Interviewer: The target is a NUDIX hydrolase from the Terrabacteria group, possibly just one domain of it: MSAGSTETVNSNHIDDSPRARCVASVLIKGDRVLLVKRQPHRRVYPDLWDLPGGHIEGNESPEEALRREAREELGIDVEEYHELGTVLDPVEPADIIVFAITTWHGEPTNAAPDEHSEIDWFTQGKLPESAALDCYRKEVTETLTAART

The starting design is a 66-residue minibinder: MRYMTKEEIKNGSLELLKEYMQWLVDEGVTSRVLKAFKEENQDALDDERLKVVDDVIAMLKEREAQ

Predicted structure:
């Protein structure tokens, strides 16, 4: 669901920007990041490796969206995280708030098989060549580098 | 500058599209992302606009091959 054509009437200034707002998660375990492979039927970036994430819905905060998407897509409960920044994707189009997730409860699984064909862990040297990943590749690689300390 | 909508892409000037493409290049968009942009917006891109986008994709691919 996009940020929607029907904005709440009680909002302050309504920005007429056409862009959706999304969150994306850089889950770090050791020297690896978790990626999800988009199903071939997806409209945007079909059959490509991507970060887990999705649209911010309704009145939820970015952090609420982050937690909801982690449960829906991976079956985990986020514990520790921090914001890496906001990146832009001209294809959606969307502004994407990227978070690093460093601890969580549960074992990630492919909990949204309608959306993703598989999930897997990647080292920095094995990151796929994927247009979906390109929008936040710097954030991913910097987070992996920082985790080595 | 900000993202153009499909309506702005379709109805704006060709010069505006060229400026938009340059802005995306300056923001670090890869040829792979711009190809996905082309596919997502193909119903808004007439032949002239497709050529503008394709020329930028080709330029980015050449840079990336260095």
């Amino acid at each position: 669901m996009s940020a929607g054509s029907t904005e709440t009437v009680n909002s302050n200034h309504i920005d007429d920007s056409p862009r959706a707002r999304c969150v994306a998660s850089v889950l770090i375990k050791g020297d690896r990041v978790l990626l999800v492979k988009r199903q071939p039927h997806r409209r945007v970036y079909p059959d490509l490796w991507d970060l887990p994430g999705g649209h911010i819905e309704g009145n939820e905060s970015p952090e609420e969206a982050l937690r909801r998407e982690a449960r829906e897509e991976l079956g985990i409960d986020v514990e520790e995280y921090h914001e890496l920044g906001t990146v832009l994707d001209p294809v959606e189009p969307a502004d994407i708030i990227v978070f690093a997730i460093t601890t969580w409860h549960g074992e990630p699984t492919n909990a949204a098989p309608d959306e993703h064909s598989e999930i897997d862990w990647f080292t920095q040297g094995k990151l796929p060549e994927s247009a979906a990943l390109d929008c936040y590749r710097k954030e991913v690689t910097e987070t992996l580098t920082a985790a080595r300390t | 500058m900000r993202y153009m909508t499909k309506e702005e892409i379709k109805n704006g000037s060709l010069e505006l599209l060229k400026e938009y493409m340059q802005w995306l290049v300056d923001e670090g968009v890869t040829s792979r992302v711009l190809k996905a942009f082309k596919e997502e917006n193909q119903d808004a891109l007439d032949d002239e606009r497709l050529k503008v986008v394709d020329d930028v994709i080709a330029m980015l691919k050449e840079r990336e091959a260095q």

How does it sit?

Designer: Every structure and binding outcome here comes from computation, not measurement. The binder's Y3 lies against target R19, L88, D89, P90, P93 and A94. Binder L24, from helix 2, joins V33 and F37, from helix 3, around target P90. Binder T30 hydrogen-bonds to target D134, while binder R32 and E40 form salt bridges with target D134 and R43, respectively.

Interviewer: The first variant combines R32K, V33A and E40K. Besides those salt bridges, the old residues include V33 packing against target P90, A131 and C135. Is this an upgrade?

Designer: No, a large predicted downgrade, with no reliable binding pose. Alanine may leave a gap where valine sat, but the edits can't be judged separately.

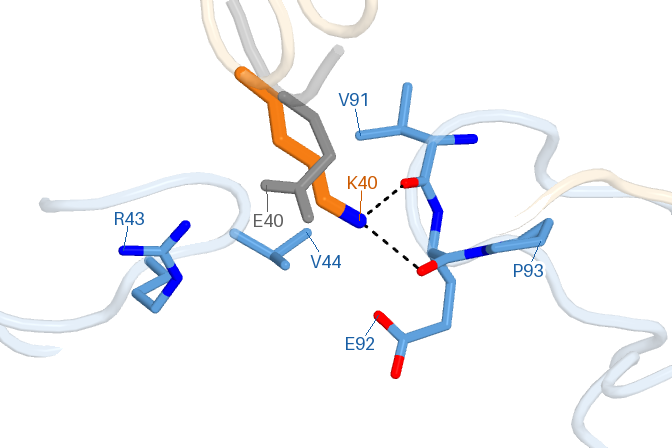
E40K near target R43, V91 and E92, with the old side chain gray, the new one orange and target residues blue. The close-ups each come from a single predicted structure, whose polar contacts are dashed; the text follows the consensus of the predictions, so the two can differ.

Interviewer: Could V33Y alone, enlarging the valine that touches target P90, A131 and C135, boost binding?

Designer: No, it is predicted to reduce binding sharply, and no convincing complex emerges. The space between the target's loop and helix is probably too narrow for an aromatic ring.

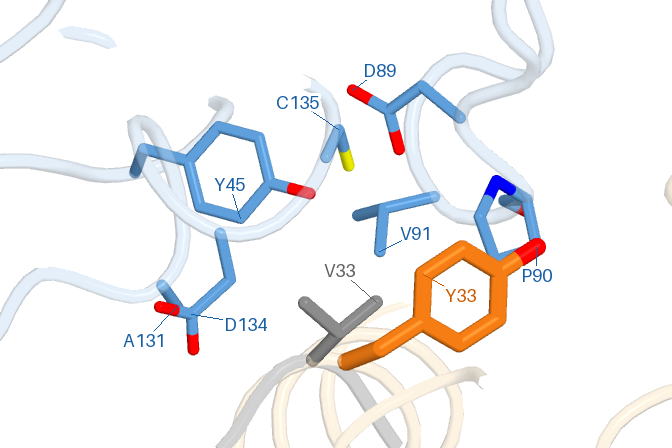
V33Y overlaid on the starting pose, among target P90, A131, D134 and C135.

Interviewer: Binder F37 rests on target P90. Tighter or looser after F37I?

Designer: Much looser, in the prediction, and the placement becomes uncertain. Aromatic faces stack well on proline rings, and a shorter, branched isoleucine probably can't cover the same surface.

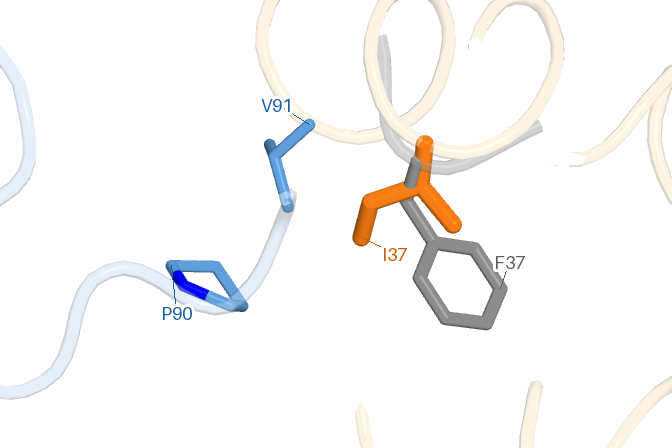
F37I beside target P90 and V91.

Interviewer: Binder Y20, in helix 2, only grazes target P90. Would Y20E bind better or worse than the starting design?

Designer: Far worse, by prediction, without a dependable pose. So light a contact hardly explains that. The ring may support the binder's own fold, or a charge may be unwelcome near this nonpolar patch.

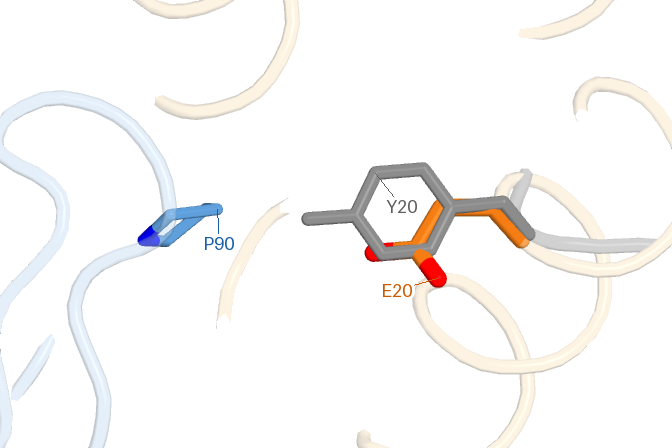
Y20E overlaid on the starting pose, near target P90.

Interviewer: Binder E40 pairs with target R43 and touches V91. Is the binder improved by E40Y?

Designer: It appears not; predicted binding hardly changes. Tyrosine gives up the salt bridge and lies against target R43, V44, V91 and E92. Binder Y3 gains a hydrogen bond to target D95, while binder A36 and F37 lose touch with target V91 and P90. The gains and losses may cancel.

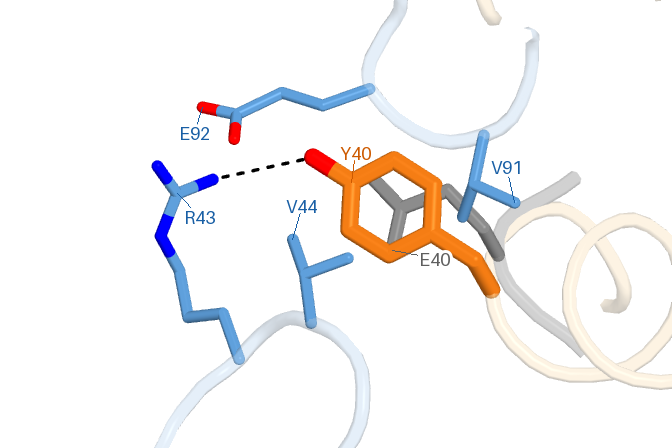
E40Y with target R43, V44, V91 and E92.

Interviewer: Next come Y3R, E27L and T30S together. Y3 lies along the target's stretch from L88 to A94, E27 brushes target L88, and T30 bonds to target D134. An upgrade?

Designer: No, a steep computed downgrade, with no trustworthy pose. Losing the extensively packed Y3 ring is a plausible cause, though either companion edit could contribute.

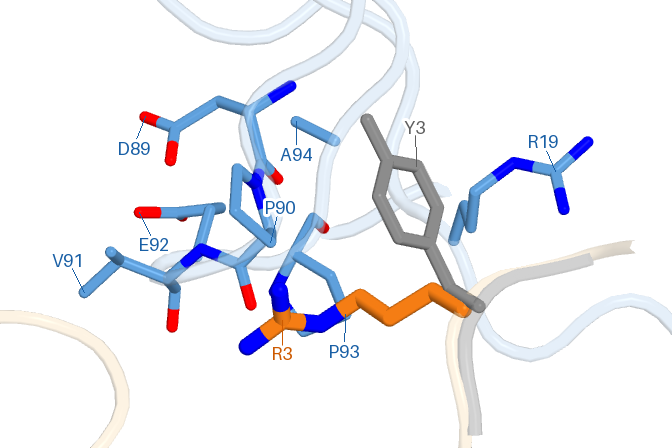
Y3R overlaid on the starting pose, near target R19, D89, P90 and P93.

Interviewer: Could E40K by itself, reversing the charge that pairs with target R43, boost binding?

Designer: Yes, the prediction is a large boost, and this becomes the working design. Lysine keeps contact with target V91 and hydrogen-bonds to the backbone of V91 and E92. Binder Y3 also bonds to target D95. Backbone carbonyls are good partners for lysine's amino group, which may outweigh the lost salt bridge. It also suggests that the first variant's trouble involved R32K or V33A.

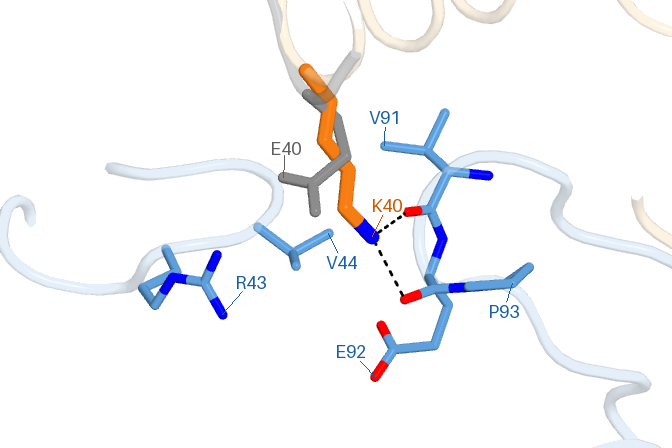
E40K alongside target R43, V91 and E92.

Interviewer: In this design, binder R32 forms salt bridges with target E129 and D134 and touches A131, but sits near the positive R137. Tighter or looser after R32M?

Designer: Neither, really, as modelled, so R32 stays. Methionine packs against target S130, A131 and D134. Binder V33 trades target A131 for D134 and C135, binder A36 leaves target Y45, and K40 loses its bond to target E92. New packing and relief from repulsion may offset the lost polar contacts.

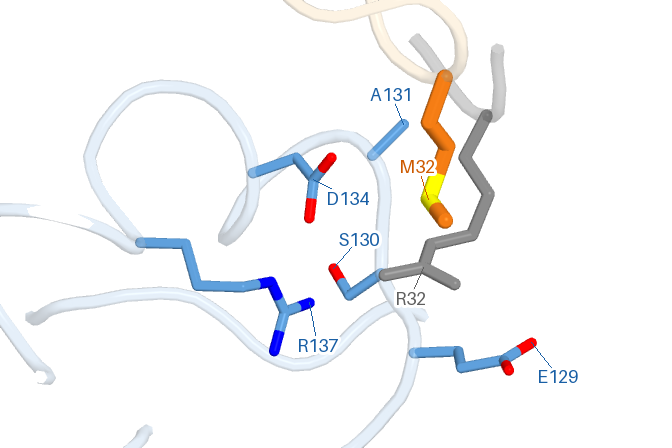
R32M near target E129, S130, A131, D134 and R137.

Interviewer: Now M1F, R2E and Y3W. Binder M1 skims target R19, R2 skims D15 and R19, and Y3 adds hydrogen bonds with target D89, A94 and D95 to its packing. Better or worse than the working design?

Designer: Predicted to be far worse, with no settled pose. An acid near target D15 could be unfavorable, as could two larger rings at the terminus, but nothing here separates these possibilities.

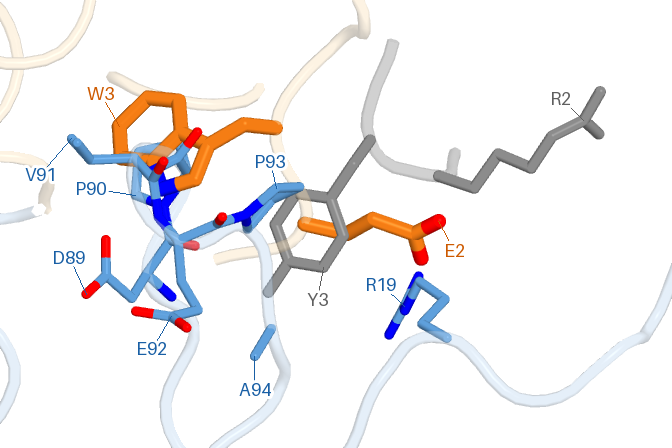
Y3W and R2E overlaid on the working design's pose, near target R19, P90 and P93.

Interviewer: What about R2E with L24D and A36R? Binder R2 lightly touches target D15 and R19, L24 meets target P90, and A36 meets target Y45 and V91. Is the binder improved?

Designer: It appears not; computed binding worsens greatly, and the binder finds no reliable placement. Two nonpolar contacts become charged, and burying charge is costly. That is a likely explanation, although no edit is isolated.

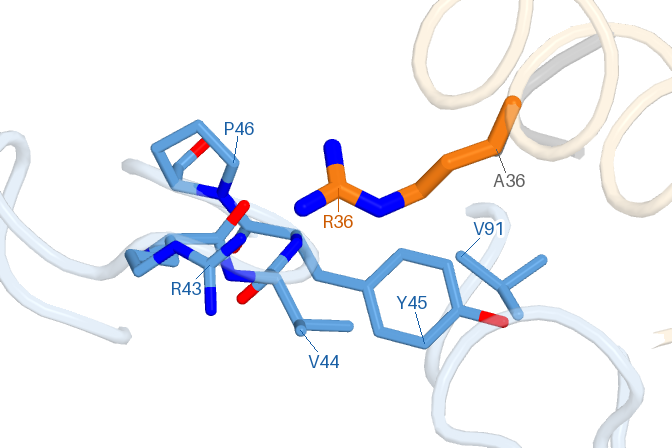
A36R overlaid on the working design's pose, near target R43, Y45 and V91.

Interviewer: Binder E27 leans on target L88. Is E27N an upgrade?

Designer: No, more of a predicted sidegrade, and it isn't kept. Asparagine still touches L88, while binder K40 now lies near the like-charged target R43. Leucine offers no charged partner, so the acid probably adds little.

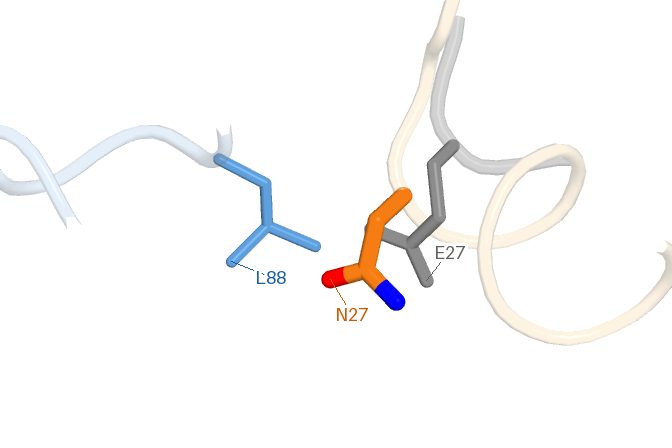
E27N next to target L88.

Interviewer: Take E27N with F37Y and K40Y. The old residues touch target L88, P90 and V91, respectively, with K40 also bonding to the target backbone. Could that boost binding?

Designer: No, binding is expected to fall a long way. N27 has no steady contact, Y37 still meets target P90, and Y40 lies on target R43, V91 and E92 without the backbone bonds. Binder A36 also loses target V91. Tyrosine at 40 only matched glutamate earlier, so surrendering lysine's advantage may account for much of this, though F37Y could matter too.

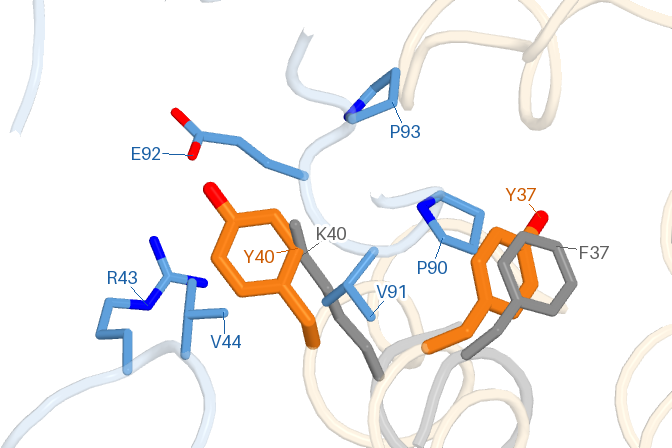
K40Y and F37Y near target R43, P90, V91 and E92.

Interviewer: Binder K38, in helix 3, has no steady contact with the target. Tighter or looser after K38R?

Designer: Much looser, according to the prediction. Arginine makes no lasting contact either, so the interface doesn't explain this result.

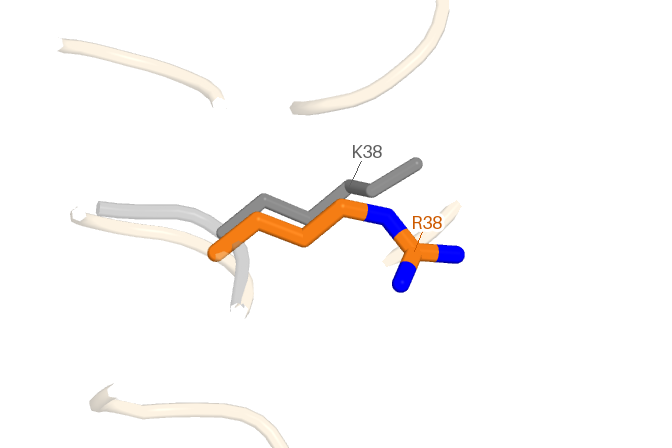
K38R, with no target residue close enough to be drawn.

Interviewer: Consider E27A, R32M and K40M. These replace a contact with target L88, the salt bridges to target E129 and D134, and the backbone bonds to target V91 and E92. Better or worse than the working design?

Designer: Better, in the prediction, and all three edits carry forward. A27 still touches target L88, M32 covers target S130, A131 and D134, and M40 packs against target V44 and V91. Binder V33 again shifts from target A131 to D134 and C135, and A36 loses target Y45. Nonpolar side chains may suit these surfaces because they cost less to remove from water. R32M alone was neutral, and no single edit can take the credit.

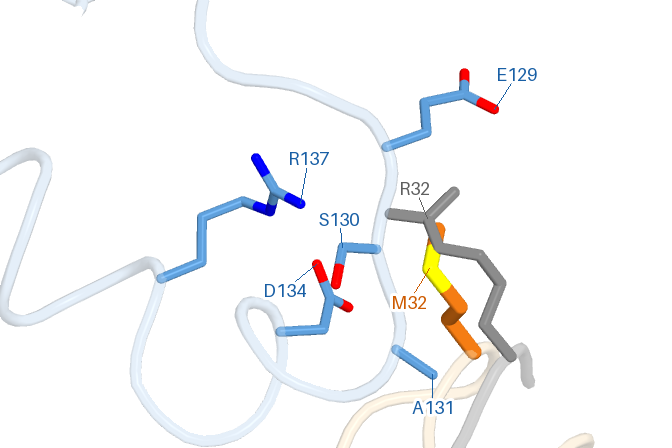
R32M beside target S130, A131 and D134.

Interviewer: Next are R2N, L16Y and M40D. Binder R2 now rests on target R19, L16 has no steady target contact, and M40 touches target V44 and V91. Is the binder improved?

Designer: It appears not; modelled binding drops steeply, leaving no credible pose. A short acid seems poorly suited to replace methionine against two valines, but the other edits may share responsibility.

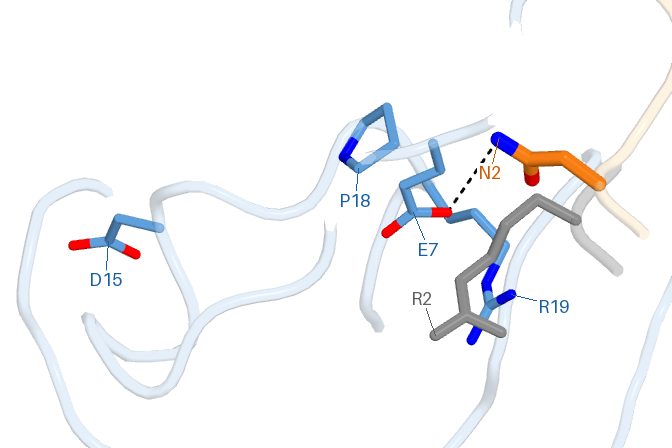
R2N near target D15, P18 and R19.

Interviewer: Binder Y3 now packs against target R19, L88, P90, P93 and A94, and hydrogen-bonds to A94 and D95. Is Y3W alone an upgrade?

Designer: No, a sidegrade in the prediction, so tyrosine stays. Tryptophan keeps most of the packing, exchanges target R19 for D89 and still bonds to D95, though the backbone bonds go. Either aromatic ring seems to fit. That casts suspicion on M1F or R2E in the earlier combination, although the background differed.

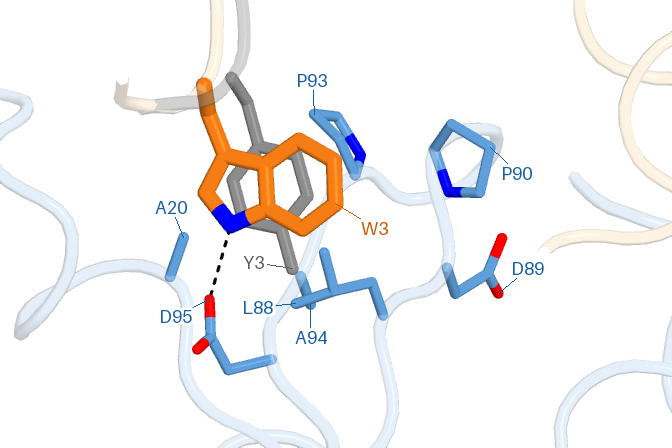
Y3W among target L88, D89, P90, P93, A94 and D95.

Interviewer: Could R2M, Y20H and A36V together boost binding? Binder R2 touches target R19, Y20 grazes target P90, and A36 meets target V91.

Designer: No, they are predicted to reduce it. M2 contacts target S17 instead, H20 has no steady partner, and V36 reaches target Y45 as well as V91, while binder M40 loses target V44. Valine's bulk may shift helix 3, or histidine may support the fold less well, but the cause remains open.

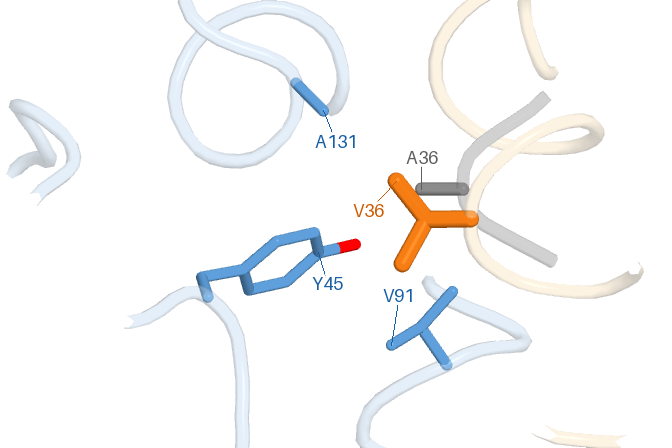
A36V near target Y45, V91 and A131.

Interviewer: Binder W23, in helix 2, lies against target L88. Tighter or looser after W23F?

Designer: Looser, as computed. Phenylalanine still touches L88, so the contacts alone don't explain it. The smaller ring may bury less surface.

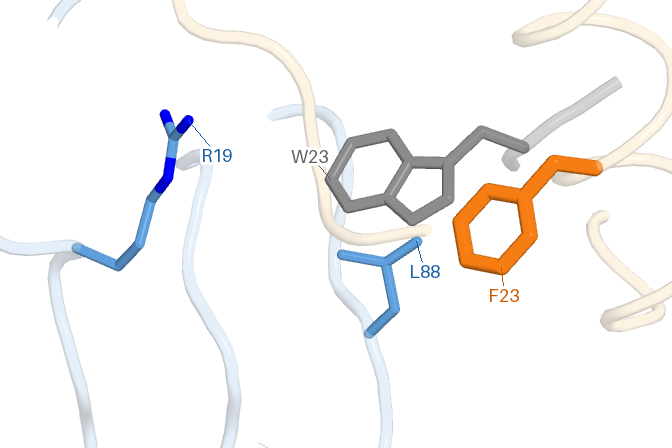
W23F near target L88 and R19.

Interviewer: Binder M1 hydrogen-bonds through its backbone to target R19. Would M1W bind better or worse than the working design?

Designer: Neither; predicted binding is about the same, and methionine stays. Tryptophan keeps that bond, probably because it doesn't depend on the side chain.

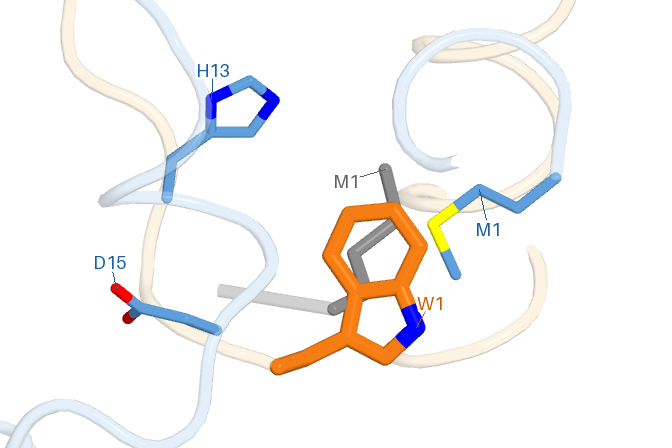
The binder's M1W near target H13 and D15.

Interviewer: Which design comes out best overall?

Designer: The one carrying E27A, R32M and, by way of lysine, E40M. It has a confidently modelled interface and is predicted to bind far better than the start. Its sequence is: MRYMTKEEIKNGSLELLKEYMQWLVDAGVTSMVLKAFKEMNQDALDDERLKVVDDVIAMLKEREAQ

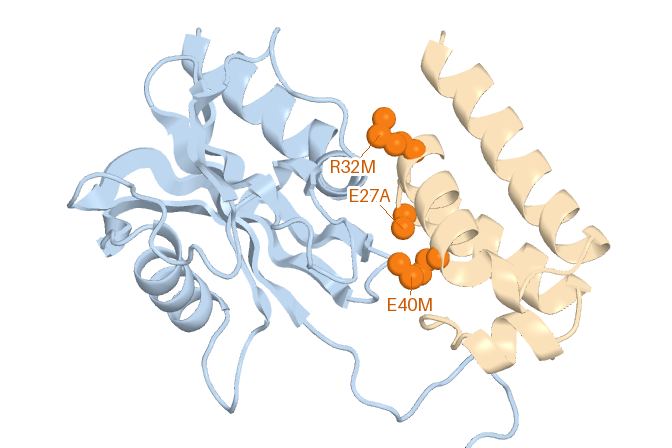
The final complex, with the target pale blue, the binder pale orange and the side chains that differ from the start as orange spheres.

Interviewer: So what does this target want from a binder?

Designer: The predictions favor close, mostly nonpolar packing around the target's L88, P90 and V91. On the binder, that means an aromatic residue at 3 able to hydrogen-bond to target D95, tryptophan at 23 against L88, and leucine at 24, a compact valine at 33 and phenylalanine at 37 around P90. Alanine at 36 and the T30 bond to target D134 persist, though neither is changed alone.

The starting salt bridges look dispensable. Position 40 favors lysine reaching the target backbone, or methionine against target V44 and V91 when accompanied by A27 and M32.

The predictions argue against a bulky ring at 33, isoleucine at 37, a smaller ring at 23 and an acid at 20. Less certainly, they disfavor charges at 3, 24 and 36, and acids at 2 or 40. They also favor leaving K38 alone, even though it has no steady contact with the target.